Designing a minibinder for the histidine kinase YfhA

An arginine projecting from a helix marks this site on YfhA, a sensory histidine kinase from Pseudomonadota. Near it lie a short strand and a loop carrying another arginine. All structures and outcomes here come from a structural model, so they are plausible predictions that no experiment has checked.

The target, possibly a single domain of the protein: MNLKIPPLAERTEDIPLLANHLLRQSADRHKPFVRAFSTDAMKRLMAAKWPGNVRQLVNVIEQCVALTSSPVISDALVEQALEGENTALPTFVEARNQFELNYLRKLLQITKGNVTHAARDGGAQPHRIL

The starting binder, 91 residues long: MSRREIVRRVAREEAARYFPGIPLRVVPARRYGADLDFDEPGIELVIPDDAVEVLMNVNGEKFSLQLFREDLRSEAAIRRQFREDFEALAQ

The two are predicted to dock like this:
């Protein structure tokens, strides 16, 4: 079984090719005038951690295309889209688990115990905030 | 005529139309990365076997775009893609 997707953070040199491909696909469908990333935007894409891996990259680029009024996607739009991914609403189960983990982490800082809950599994499920 | 030569020629023709006076160079292949050392107005092409990277510094803005293998199937396709990209970027 090869369900494990390699982290984009270990393949940063692939990001320009993937991002430009995804830009072409999204723009051709929705905003044909969008053509490029600024150099600073691409640097930010390559420096990001990508916890949602390729799925997160897709969502970030689609959001940038949706929001841009320029043929060149700015660094600011990429930064905004990355922050939006961090604030996307989780499912109820994910929110509960995250709250429990955060609470336990605070207790462990005081008492030095072990976290009894496994880290939450799951792909990114970004919510677009329009 | 090689694909590389066609890309070079077509890119120069289309760039002259949309970005007159802006120099265009074909540069050696390098990893796309942090060192886009591109302080003067200009267009740089990196032409590996199966893609074209286009690095631009025009109108005070630095950016990049890419042509893919399907864009490079014929001279007409290459010209169409450069024209569409440069027209949009020259706004």
């Amino acid at each position: 079984m090869n369900l494990k997707i390699p982290p984009l953070a270990e393949r940063t040199e692939d990001i320009p090719l993937l991002a430009n491909h995804l830009l072409r696909q999204s723009a051709d469908r929705h905003k044909p005038f969008v053509r490029a990333f600024s150099t600073d935007a691409m640097k930010r894409l390559m420096a990001a951690k990508w916890p949602g891996n390729v799925r997160q990259l897709v969502n970030v680029i689609e959001q940038c295309v949706a929001l841009t009024s320029s043929p060149v996607i700015s660094d600011a739009l990429v930064e905004q889209a990355l922050e939006g991914e961090n604030t996307a609403l989780p499912t109820f189960v994910e929110a509960r688990n995250q709250f429990e983990l955060n609470y336990l982490r605070k207790l462990l800082q005081i008492t030095k115990g072990n976290v009894t809950h496994a880290a939450r599994d799951g792909g990114a499920q970004p919510h677009r905030i329009l | 005529m090689s694909r590389r030569e066609i890309v070079r020629r077509v890119a120069r023709e289309e760039a002259a139309r949309y970005f007159p006076g802006i120099p265009l160079r074909v540069v050696p292949a390098r990893r796309y990365g942090a060192d886009l050392d591109f302080d003067e107005p200009g267009i740089e092409l990196v032409i590996p076997d199966d893609a074209v990277e286009v690095l631009m510094n025009v109108n005070g803005e630095k950016f990049s775009l890419q042509l893919f293998r399907e864009d490079l199937r014929s001279e007409a396709a290459i010209r169409r893609q450069f024209r569409e990209d440069f027209e949009a970027l020259a706004q």

At the start, the binder's fourth strand makes backbone hydrogen bonds with target F37 and T39, while its acidic residues form salt bridges with the target's arginines, R24 and R35. Each round makes substitutions in the parent, meaning the best binder so far, and they are kept only if the variant comes out ahead.

What do S64A and F68L do in the fourth strand, where S64 pairs its backbone with target F37 and F68 rests against target N20, H21 and R24? The modelled interface deteriorates sharply, leaving no reliable pose. Leucine may cover the target helix less well than a ring, or alanine may favor the strand less; the effects cannot be separated.

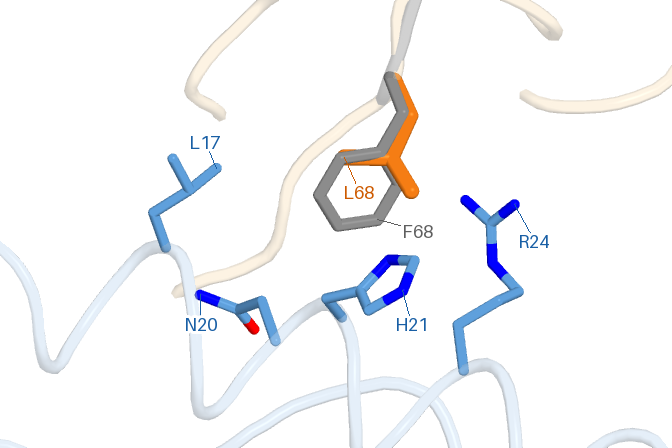
F68L beside target L17, N20, H21 and R24, with the old side chain gray, the new one orange and the target's residues blue. These views use one predicted model apiece and draw its polar contacts as dashes; the discussion ignores those that don't recur across predictions.

What comes of Q81E, at a third-helix glutamine that only grazes target R24 and R35? The variant scores far below the parent. E81 forms a salt bridge with R24, but the pose shifts and binder Q66 loses its backbone hydrogen bond to that arginine. The added charge may disturb a better arrangement.

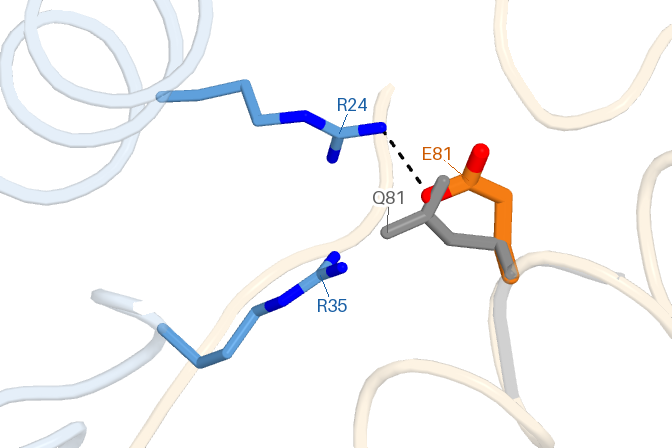
Q81E with target R24 and R35.

How does F63M fare, replacing a fourth-strand ring that lies against target A36, S38 and V72? The modelled interface improves, and this becomes the parent. M63 keeps A36 and V72. In a binder loop, L36 reaches target M42 and D37 hydrogen-bonds to target T39, while Y32 leaves target M42 and M46. Flexible methionine may let the binder settle more comfortably.

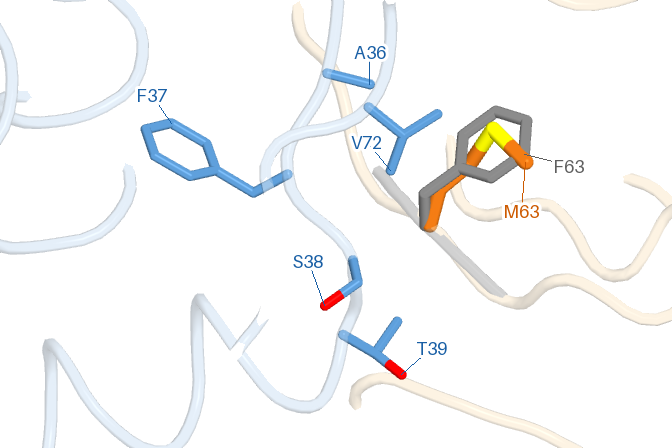
F63M among target A36, F37, S38, T39 and V72.

What happens with D71W, at the second-helix aspartate that forms a salt bridge with target R24? Computed binding goes down steeply, and the binder cannot be placed with confidence. Tryptophan is bulky and uncharged, so it probably makes a poor substitute as the arginine's partner.

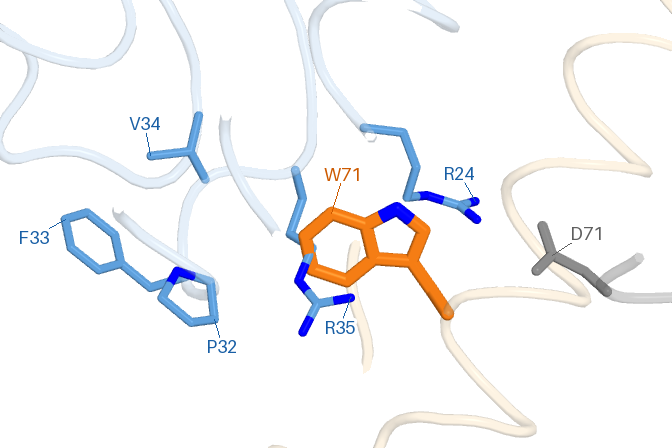
D71W near target R24, F33 and R35.

What about L65M with D85Q, where the strand's L65 touches target A36 and the third helix's D85 pairs with target R35? The variant comes out far behind in the prediction, with no dependable pose. Losing the salt bridge is a plausible cause, though the methionine could also contribute.

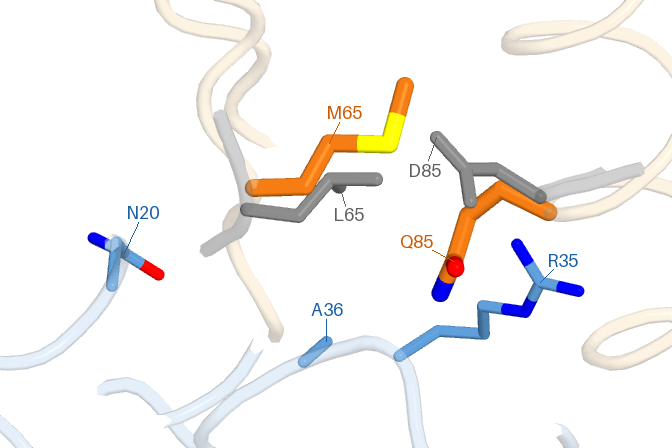
D85Q and L65M with target N20, R35 and A36.

How do L67M and D71Q act together, changing a strand leucine that skims target R24 and the aspartate paired with that arginine? They score far below the parent, and placement is uncertain. Both replacements of D71 remove its charge, which suggests the salt bridge matters, although L67M may share the blame here.

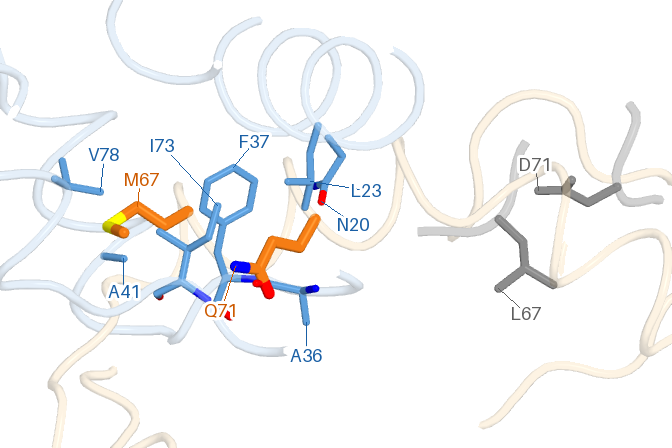
D71Q and L67M, with target residues including N20, L23, A36 and F37.

What does E84Q do, at the third helix's other salt bridge to target R35? Computed binding is essentially unchanged, so the parent stays. Q84 only brushes the arginine. This bridge seems dispensable, perhaps because binder D85 still supplies a negative charge.

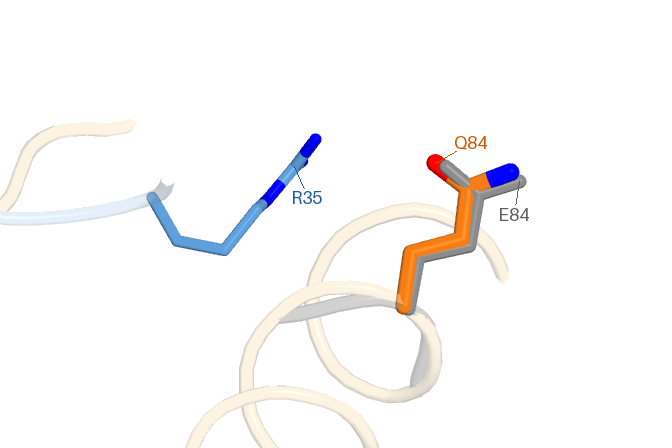
E84Q beside target R35.

What follows from Q81D, at the glutamine on the fringe of target R24 and R35? The modelled interface deteriorates greatly. D81 makes no lasting contact with the target. Another acid near binder E84 and D85 may be unfavorable, and aspartate tends to suit helices poorly.

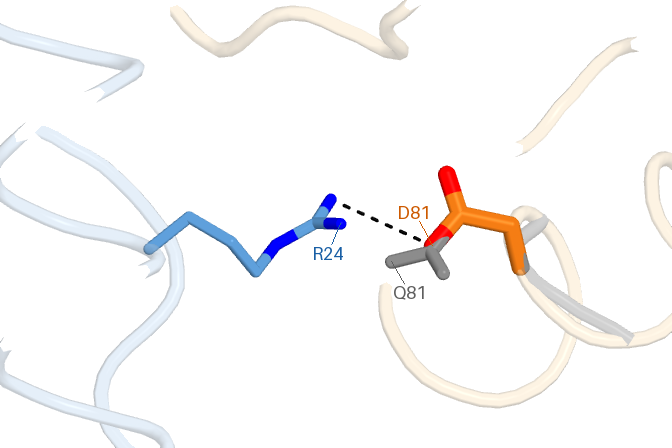
Q81D with target R24.

And L67E, at the fourth-strand leucine in light contact with target R24? It falls far behind in the prediction, and no trustworthy pose emerges. So slight a contact hardly explains this; the leucine may instead support the binder's own fold.

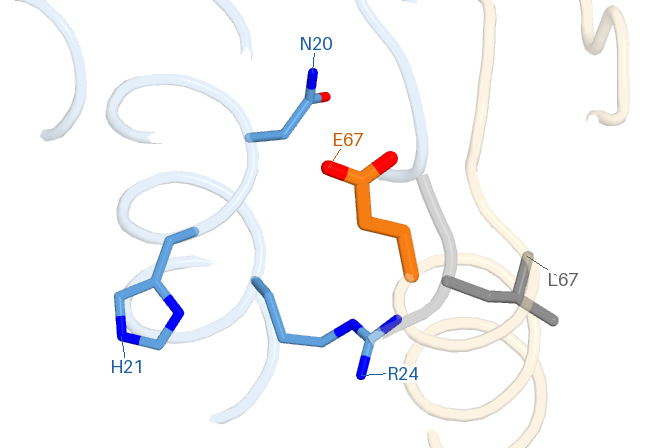
L67E near target N20, H21 and R24.

What if Q81N shortens the amide side chain that grazes target R24 and R35? Computed binding goes down markedly. N81 still skims R24, but binder D37 leaves target T39, and binder Y32 replaces L36 against target M42. Since asparagine is neutral, charge alone cannot explain this position; length or helix preference probably matters too.

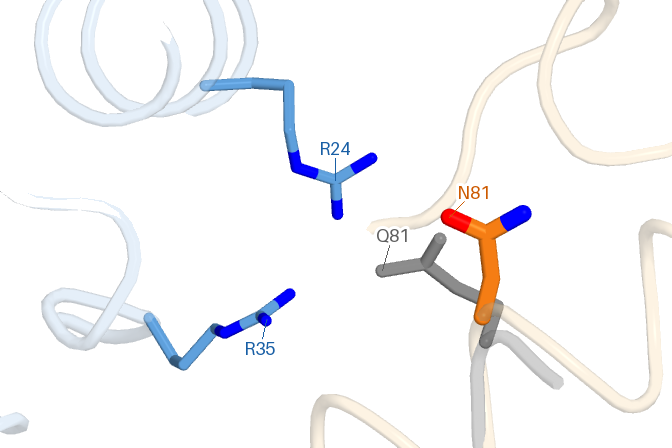
Q81N alongside target R24 and R35.

How do L36V and Q66V fare, when the loop's L36 touches target T39, M42 and K43, and the strand's Q66 touches target N20 and bonds through its backbone to target R24? The pair scores far below the parent. In a shifted pose, V66 meets target L17 and N20, but V36 has no steady contact and binder D37 loses target T39 and K43. The loop's detachment may be the cost, though neither substitution is tested alone.

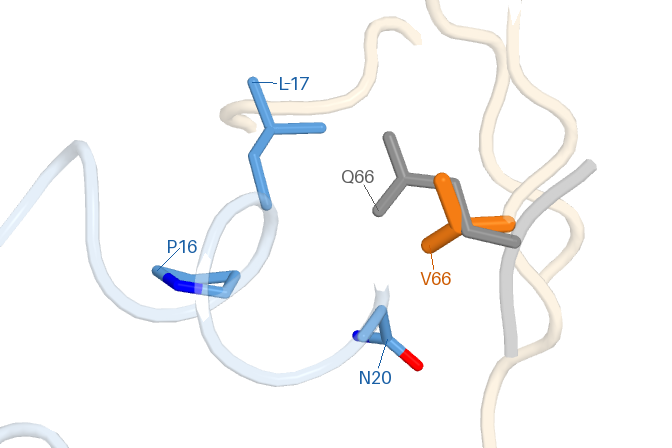
Q66V with target P16, L17 and N20.

What does K62F bring, at a strand lysine that lies against target T39 and shares a backbone hydrogen bond with it? The modelled interface deteriorates severely, with no convincing pose. Phenylalanine could make the same backbone bond, so its ring may simply be ill suited to this polar spot.

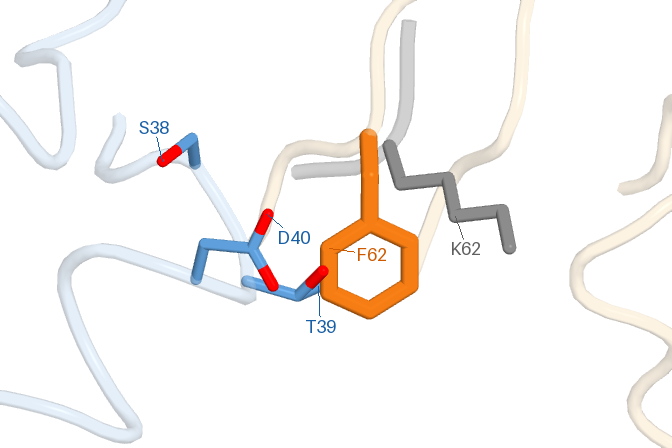
K62F beside target S38, T39 and D40.

What results from R8E and Q66F, given that R8 in the first helix has no steady target contact and Q66 meets target N20 and R24? Computed binding goes up, and both are carried forward. F66 keeps the backbone bond to R24 and covers target P16, L17 and N20. The pose shifts, bringing binder F38 against target R11, L18 and V54, while binder L36 and D37 leave target M42 and T39. A ring on a largely nonpolar patch is a plausible gain, but R8E may contribute.

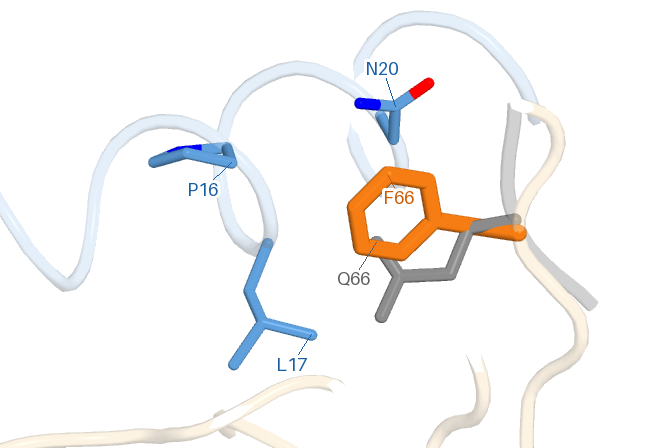
Q66F with target P16, L17 and N20.

How does P48Q fare, at a second-strand proline that just reaches target L17? It comes out ahead in the prediction and becomes the parent. Q48 has no steady target contact, yet the pose moves: binder Y32 meets target P16, binder L36 meets target T39 and M42, and binder F38 gives up its new contacts. The effect seems indirect, perhaps because removing proline relaxes the strand.

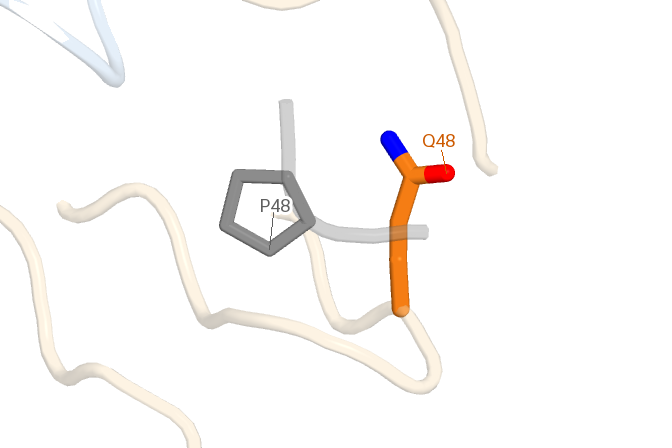
P48Q, with no target residue near enough to be drawn.

What of K62R with F66W, enlarging the strand residues that rest on target T39 and on target P16, L17 and N20? The variant scores below the parent. Both positions keep their partners and backbone bonds, so the contacts do not explain the drop.

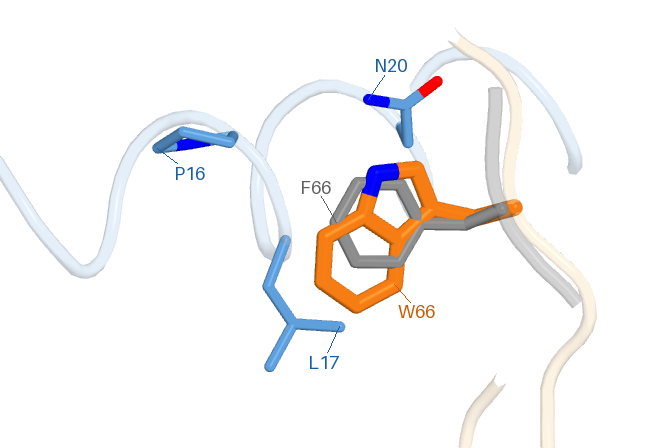
F66W beside target P16, L17 and N20.

Where does Q81M lead, putting a nonpolar chain at the edge of target R24 and R35? It scores level with the parent and is not kept. M81 grazes both arginines as glutamine does. Set beside glutamate, aspartate and asparagine, this suggests the position needs a side chain that is both long and uncharged.

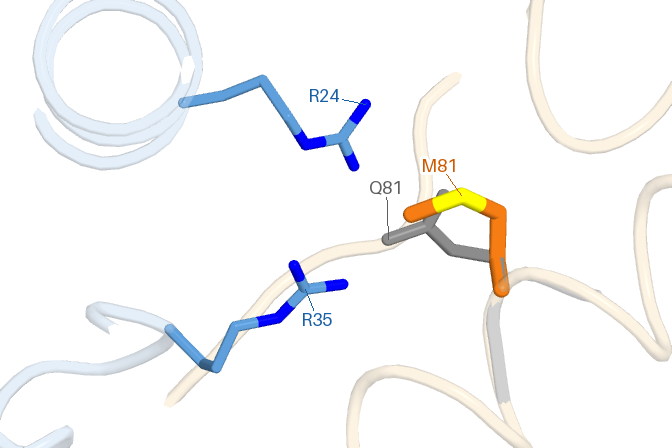
Q81M near target R24 and R35.

What happens with E70I, at a second-helix glutamate that lightly touches target H21? Computed binding goes down sharply, and the pose becomes uncertain. That faint contact offers little explanation, though a branched, greasy side chain may suit this part of the helix poorly.

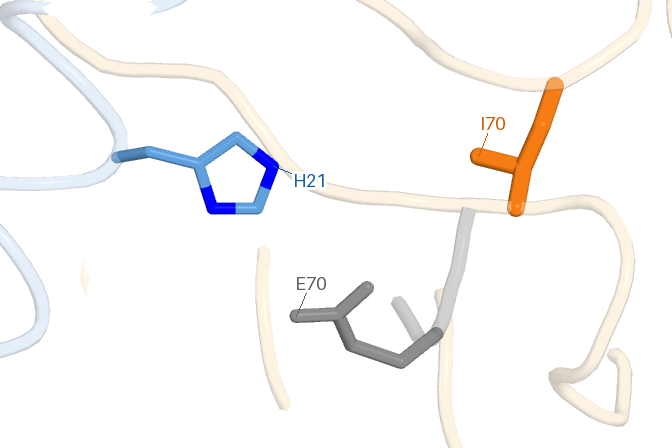
E70I with target H21.

How does F66I compare, replacing the ring that covers target P16, L17 and N20? The modelled interface holds about steady, and the parent keeps F66. I66 covers the same residues, its backbone bonds to target N20 instead of R24, and binder F68 loses touch with R24. The patch apparently does not require an aromatic side chain.

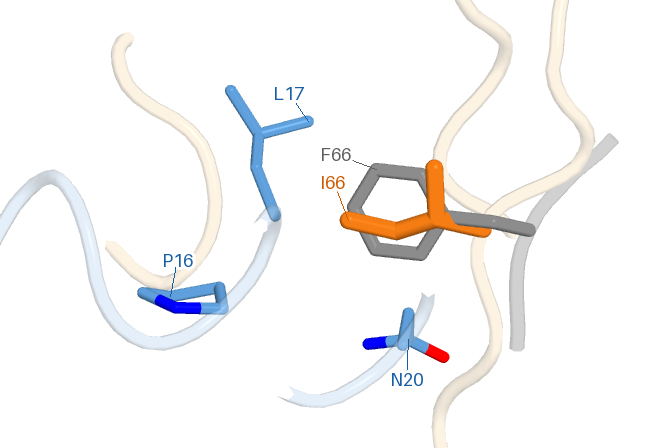
F66I against target P16, L17 and N20.

What do E61Q and A88S do, where the strand's E61 leans on target V72 and the third helix's A88 on target R35? The prediction is about even, so neither is kept. Both contacts persist, and S88 adds a hydrogen bond to the backbone of target F33. That bond may do little more than replace one with water.

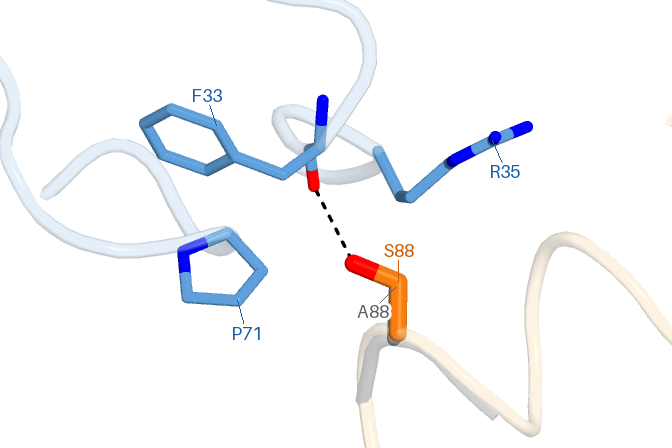
A88S among target F33, R35 and P71.

The best design carries R8E, P48Q, F63M and Q66F, and its predicted binding is far above that of the start, with a confidently modelled interface.

Its sequence: MSRREIVERVAREEAARYFPGIPLRVVPARRYGADLDFDEPGIELVIQDDAVEVLMNVNGEKMSLFLFREDLRSEAAIRRQFREDFEALAQ

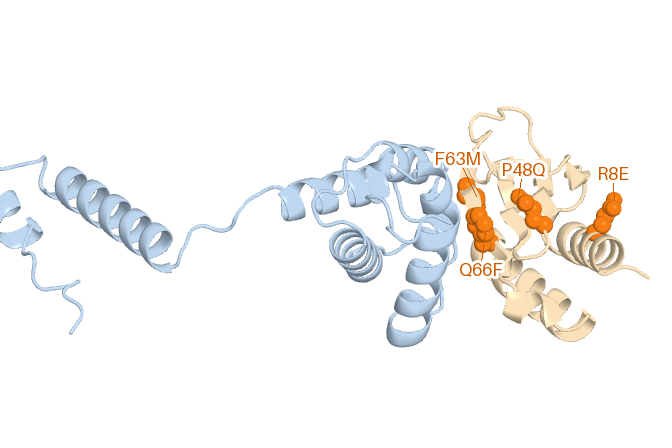
The whole final complex, with the target pale blue, the binder pale orange and the side chains that differ from the start as orange spheres.

What, then, does this target want from a binder? The predictions favor a strand whose backbone pairs with target T39 and F37 through binder positions 62 and 64. Along it, they favor methionine over phenylalanine at 63, against target A36 and V72, and phenylalanine or isoleucine at 66, over target P16, L17 and N20. They also appear to favor acids at binder 71 and 85, facing target R24 and R35, a ring at binder 68 on the target helix, and leucine at binder 36 against target M42, although the evidence for 85, 68 and 36 comes only from paired substitutions. The acid at binder 84 seems optional.

In the binder, the predictions argue against phenylalanine at 62, an acidic or short side chain at 81, glutamate at 67 and isoleucine at 70. The last three positions hardly touch the target, so a faint contact is no sign that a residue can be changed freely.